Substitutions in a minibinder against a halobacterial blue copper domain protein

The binder covered a largely nonpolar patch, built from loops and short helical segments, on a blue (type 1) copper domain-containing protein from Halobacteria. No experimental measurements stand behind the structures or outcomes described here; all are predictions.

Target sequence: MEPDETVELHVDEDKIDDSNLPALTVEFGAFHFAPVGLHVEPGAIVEFVFNTPEHTATAYHPGQERQQRVPDGVPAFSSTVNEHHGFWLYRFEEEGVYDLFCAPHEWGGMGMRIVVGDDPGGVVRAPGRPPLPMTGVLLGTGLDGDIGHPDMEPQNIIDDGPISGHDLGIDLEVTITAPSPS

Starting binder, 71 residues: PSKEMVLIFAKMFLRLGIGVSRDEEKIREAVEDWVEEMIEGFSEEDRREIRRRVREMADELFEENRRRLSR

Modelled complex:
């Protein structure tokens, strides 16, 4: 199997609390998550809605050949590359910080942070390749004390989330008609 | 990415950098390094044009920010 094979999490419908559905939504803009910072309780189900094509929600994890930026015990999950108008559900059980990136678009700063619970702990849990430079401005690289954008600090996400990428400077209109380079 | 995509994302990178640092030269260097990686496969003509437009874009955004901060 390919090295980016992930555990696809099945939502157990018998355990879904009706008050949690649809629990929370993360949408994909042209090249950004919306929101970029989100606070949820342990056990929350997040719906990733693919409004534009060629995106993933992928964990920063050694199984994805990256720094571990998810709690210990969390697998190297990734949604598939979804076509337009799809969605993907993930239940966030383990408390802590989950840094995610869009696999095709990490180069363009397409990352986000989900904080599960009220005790975030550390961000970088194991060494590895840090986020690419543009995504690192948002999430921090974990190198030389680099914590990324102040509004993305885990405690700020808990206190003042959700965090809009627009408020951080991700406010360019992007028309996606021909994404392939010429 | 295409030439136009590089320019769109360079502007976004500049805006993000302004949000995390007051050091304009550090921001410029980070964005220019990123641009160099993105345009490695482009023609010499396109690389020169992209570099010029990114410098102009950076100058404009830094001037806007300096005006905002000096109020």
């Amino acid at each position: 199997m390919e090295p980016d094979e992930t555990v696809e999490l099945h939502v157990d419908e018998d355990k879904i609390d009706d008050s949690n559905l649809p629990a929370l939504t993360v949408e994909f803009g042209a090249f950004h998550f919306a929101p970029v910072g989100l606070h949820v309780e342990p056990g929350a189900i997040v719906e990733f809605v693919f409004n534009t094509p060629e995106h993933t929600a992928t964990a920063y994890h050694p199984g994805q050949e990256r720094q571990q930026r998810v709690p210990d015990g969390v697998p190297a999950f990734s949604s598939t590359v979804n076509e337009h108008h799809g969605f993907w559900l993930y239940r966030f059980e383990e408390e802590g910080v989950y840094d995610l990136f869009c696999a095709p678009h990490e180069w363009g700063g397409m990352g986000m942070r989900i904080v599960v619970g009220d005790d975030p702990g550390g961000v970088v849990r194991a060494p590895g390749r840090p986020p690419l430079p543009m995504t690192g401005v948002l999430l921090g690289t974990g190198l030389d004390g680099d914590i990324g954008h102040p509004d993305m600090e885990p405690q700020n996400i808990i206190d003042d989330g959700p965090i809009s990428g627009h408020d951080l400077g991700i406010d360019l209109e992007v028309t996606i008609t021909a994404p392939s380079p010429s | 990415p295409s030439k136009e995509m590089v320019l769109i994302f360079a502007k976004m990178f500049l805006r993000l950098g302004i949000g995390v640092s007051r050091d304009e030269e550090k921001i410029r260097e980070a964005v220019e390094d990123w641009v160099e990686e993105m345009i490695e496969g482009f023609s010499e003509e396109d690389r020169r044009e992209i570099r010029r437009r990114v410098r102009e874009m950076a100058d404009e955004l830094f001037e806007e920010n300096r005006r905002r901060l000096s109020r």

In the starting model, the binder's first helix ran across the patch. Met5 and Phe9 lay toward the target's Phe31, Met12 and Phe13 against its Met134, and Leu16 and Val20 toward its Leu168 and His149, respectively. From the second helix, Trp34 and Met38 rested on the target's Trp107. Each step was compared with the parent sequence, meaning the best design up to that point.

In the first step, K11L+F13M ranked far worse than the parent sequence. The binder's Lys11 had made no stable contact, whereas its Phe13 had packed against the target's Pro133, Met134 and Val137. The variant could not be placed reliably. Exchanging a rigid ring for a flexible chain was the likelier cause, although the two substitutions were not separated.

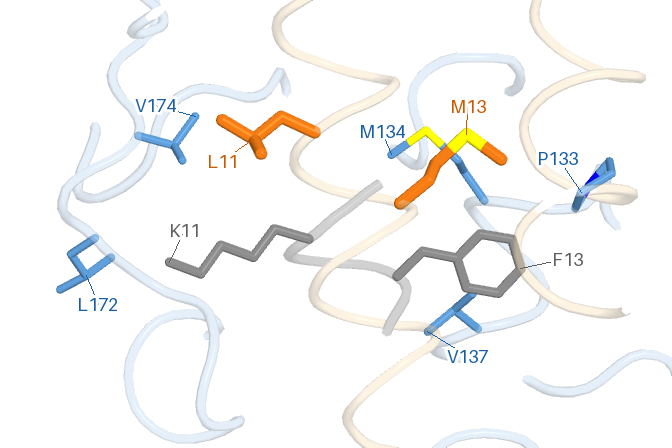
K11L+F13M near the target's Pro133, Met134, Val137 and Leu172, with old side chains in gray, new ones in orange and target residues in blue. Dashes in these pictures mark polar contacts in a single prediction; the text counts only contacts that most of the models share.

F9E+F13E also ranked far worse and gave no dependable binding mode. The binder's Phe9 had sat against the target's Phe31, Trp107, Gly108 and Met134, next to the surface covered by Phe13. Two carboxylates here would lose both the aromatic packing and much of their contact with water, which probably explained the result.

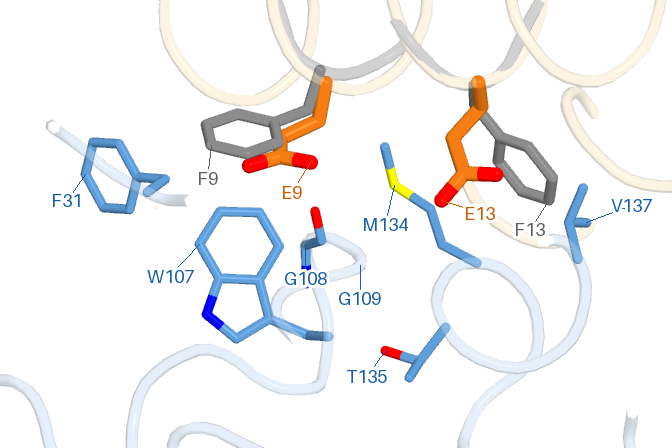
F9E+F13E overlaid on the parent pose, with the target's Phe31, Trp107, Met134 and Val137.

With F9A+L16E, the design again ranked far worse, and its position on the target became uncertain. Alanine removed the ring at binder position 9, while glutamate put a charge where Leu16 had met the target's Leu168 and Ile170. Either could have been enough to disrupt the nonpolar contact.

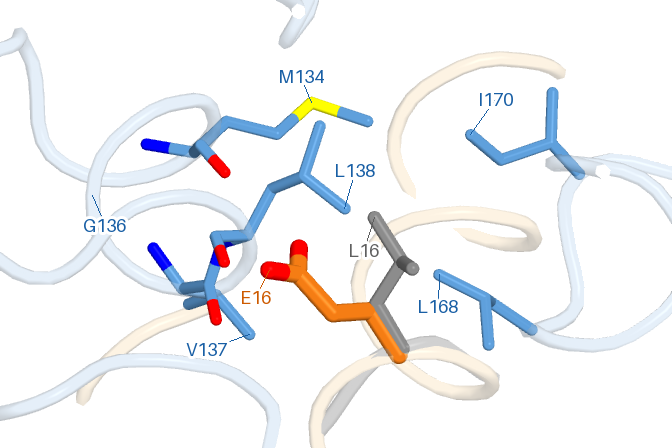
L16E overlaid on the parent pose, among the target's Met134, Val137, Leu168 and Ile170.

The single substitution G19K ranked far worse. The binder's Gly19 had grazed the target's His149 and Pro150; lysine only brushed His149, and the binder's Arg15 lost its packing against the target's Gly169. These small changes did not account for so large a drop.

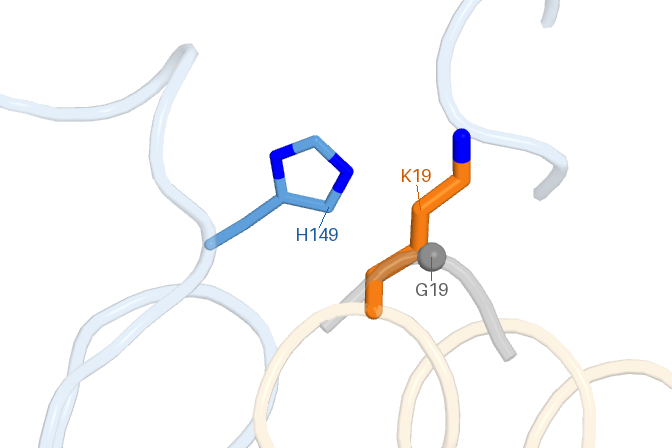
G19K beside the target's His149.

F9R ranked far worse as well, leaving no reliable model of the complex. Arginine is large and has a flat end group, but it brought a charge to the site that the binder's phenyl ring had filled between the target's Phe31, Trp107 and Met134. Made alone, this substitution suggested that bulk was insufficient and that the site preferred a hydrophobic ring.

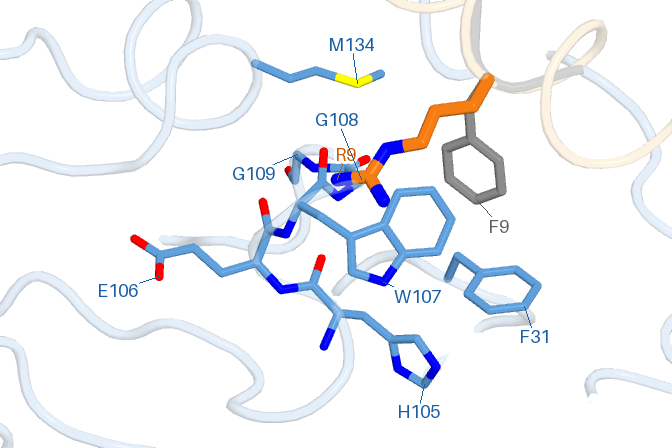
F9R overlaid on the parent pose, near the target's Phe31, Trp107, Gly108 and Met134.

The next step, S2G+F13M, ranked far worse and could not be docked with confidence. Ser2, in the binder's opening loop, had touched the target's Pro181. F13M had now featured in two such results with different partners, pointing to the lost ring as the shared cause without proving it.

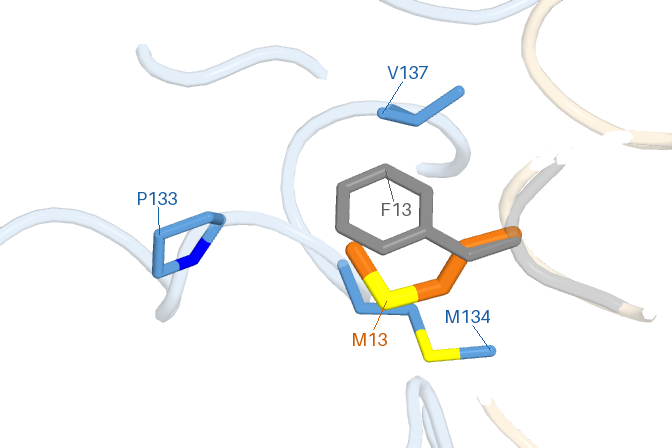
F13M overlaid on the parent pose, facing the target's Pro133, Met134 and Val137.

G17S ranked better and was carried forward as the new parent sequence. Like the glycine before it, the binder's Ser17 made only glancing contact with the target's Val137, so direct contacts did not explain the gain. Serine is less flexible than glycine and may have steadied the first helix. In this model, the neighboring Leu16 lay against the target's Val137, Leu138 and Leu168.

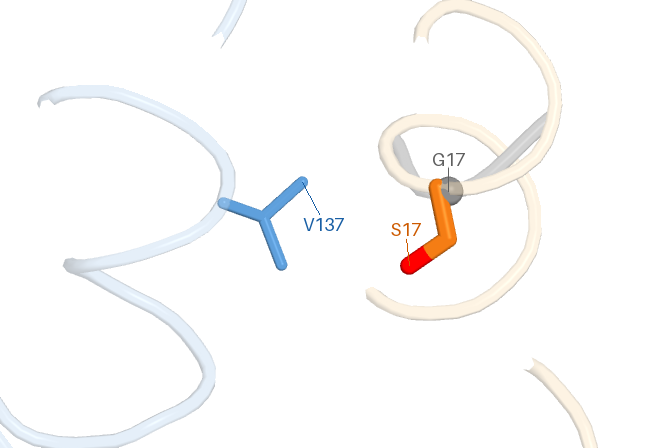
G17S next to the target's Val137.

Repeated on this background, G19K ranked worse. Lysine skimmed the target's His149 and Pro150 just as glycine had, while the binder's Val20 lost its hold on the target's Val137. On both backgrounds lysine had added no packing and a nearby contact had gone, suggesting that it disturbed how this end of the helix sat.

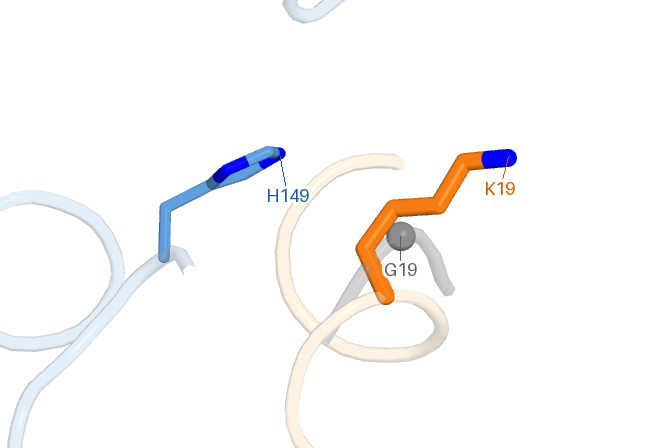
G19K in the Ser17 background, with the target's His149.

L16F+S17R ranked far worse, and no trustworthy pose emerged. The binder's Leu16 had fitted against the target's Val137, Leu138 and Leu168, with Ser17 at the edge of Val137. Enlarging both side chains, and charging one, may have crowded this nonpolar area; their separate effects remained unknown.

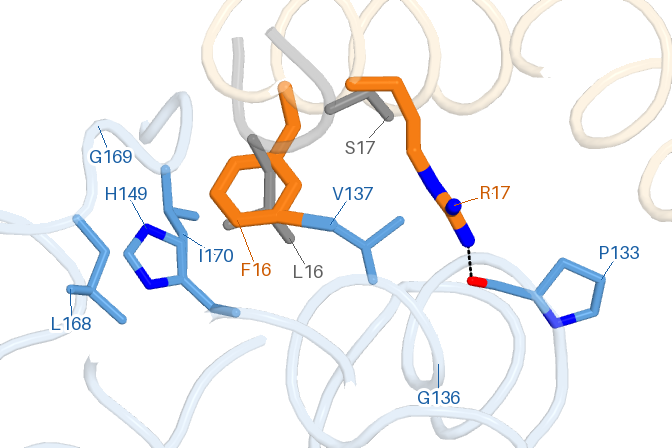
L16F+S17R near the target's Val137, His149, Leu168 and Ile170.

For R15Y, the ranking was worse. The binder's Arg15 had lightly touched the target's Leu168 and Gly169, and tyrosine packed more fully on Gly169, so closer contact alone brought no benefit. Arg15 had formed a salt bridge with the target's Asp171 in the starting model, and a positive charge may have suited this acidic border better.

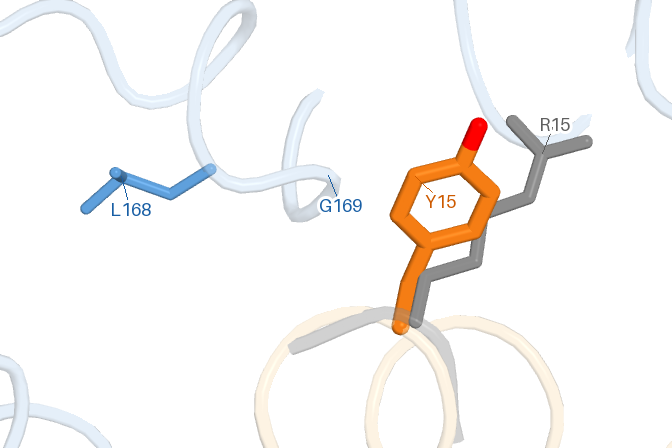
R15Y beside the target's Leu168 and Gly169.

L16Q ranked far worse, with the binder no longer placed convincingly. Glutamine is close to leucine in size, but its amide needs hydrogen-bond partners that the side chains of the target's Val137, Leu138 and Leu168 could not supply. This isolated substitution supported a need for a nonpolar residue at binder position 16.

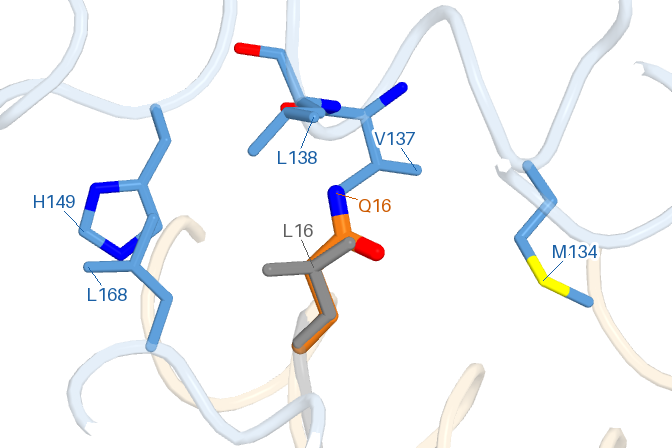
L16Q overlaid on the parent pose, among the target's Val137, Leu138 and Leu168.

The pair L16V+S17I likewise ranked far worse. Valine kept contact with the target's Val137 but traded Leu138 and Leu168 for Gly169 and Ile170, and isoleucine packed on Val137. The binder's Met5 gained the target's Trp107, and its Val20 moved from Val137 to Pro150, while its Met12 and Phe13 lost Leu172 and Pro133, respectively. Two adjacent beta-branched residues, which are awkward in a helix, may have shifted the whole contact face.

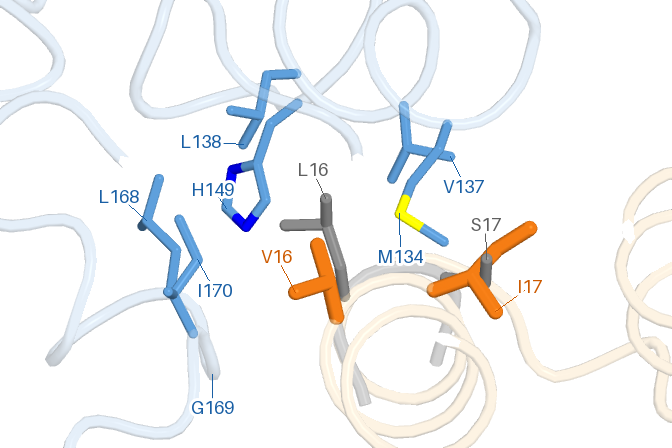
L16V+S17I near the target's Val137, Leu138, Leu168 and Ile170.

M12R+F13Y ranked better, and both substitutions joined Ser17 in the parent sequence. The binder's Met12 had packed on the target's Ile170 and Leu172. Arg12 kept these contacts, added Met134, and hydrogen-bonded to the backbone of Phe31, Gly108 and Ile170. Tyr13 retained the ring packing on Pro133, Met134 and Val137. The binder's Ile8 also gained the target's Leu172, and its Lys11 formed a salt bridge with Glu173. Arginine plausibly suited this site because its stem could lie on nonpolar side chains while its tip reached backbone carbonyls, but neither substitution was tested alone.

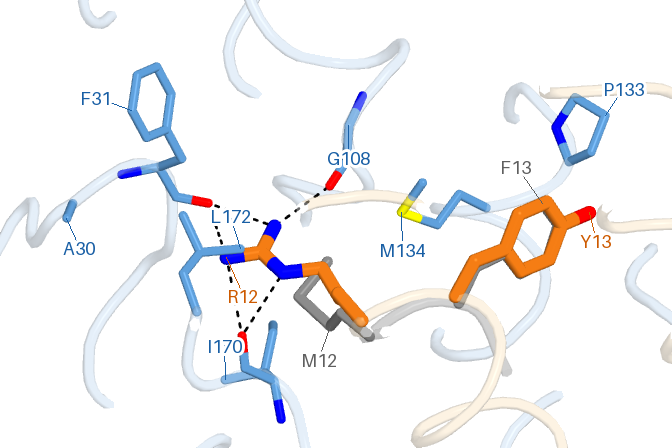
M12R+F13Y with the target's Phe31, Gly108, Pro133, Met134, Ile170 and Leu172.

K11G left the ranking essentially unchanged and was not adopted. Glycine gave up the salt bridge between the binder's Lys11 and the target's Glu173 and made no stable contact of its own. That ion pair therefore appeared to contribute little, as is common for charges exposed to water.

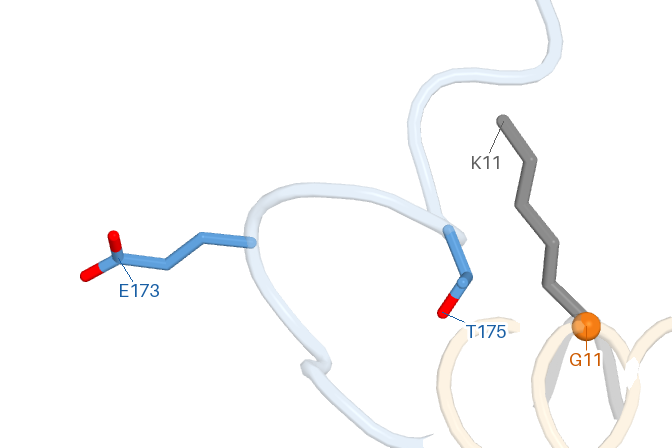
K11G near the target's Glu173 and Thr175.

L16A ranked worse. In this parent sequence the binder's Leu16 had packed on the target's Leu168, Gly169 and Ile170, whereas alanine only grazed Val137 and Ile170. The binder's Val20 also lost the target's Val137. Alanine was nonpolar and compatible with a helix, but probably too short to fill the site.

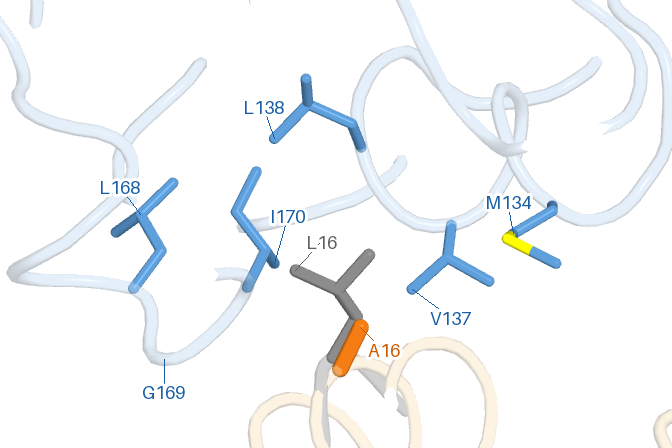
L16A among the target's Val137, Leu168, Gly169 and Ile170.

The best design overall carried M12R+F13Y+G17S. It ranked far better than the start and had a confidently predicted interface.

Final binder sequence: PSKEMVLIFAKRYLRLSIGVSRDEEKIREAVEDWVEEMIEGFSEEDRREIRRRVREMADELFEENRRRLSR

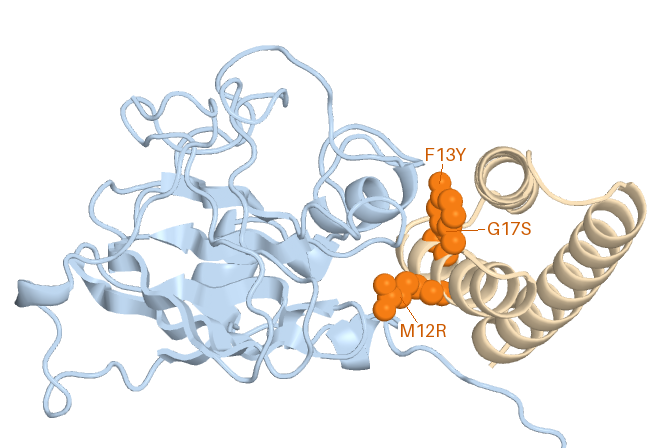
The final complex, with the target in pale blue, the binder in pale orange and side chains differing from the start as orange spheres.

Taken together, the predictions favored a nonpolar stripe along the binder's first helix: phenylalanine at position 9 against the target's Phe31 and Trp107, an aromatic ring at 13 over Pro133, Met134 and Val137, and leucine at 16 against Leu168 and Ile170. Arginine at 12, introduced together with Tyr13, was favored where it could reach the target's backbone. The binder's Trp34 packed on the target's Trp107 and hydrogen-bonded to its backbone in both the starting and final models, but was never varied. Around this core, the predictions preferred serine at 17, arginine over tyrosine at 15 and glycine over lysine at 19, while the lysine at 11 was dispensable. They disfavored charge at 9 and a polar or shortened side chain at 16, and, on the evidence of paired substitutions only, loss of the ring at 13 or bulk at 17.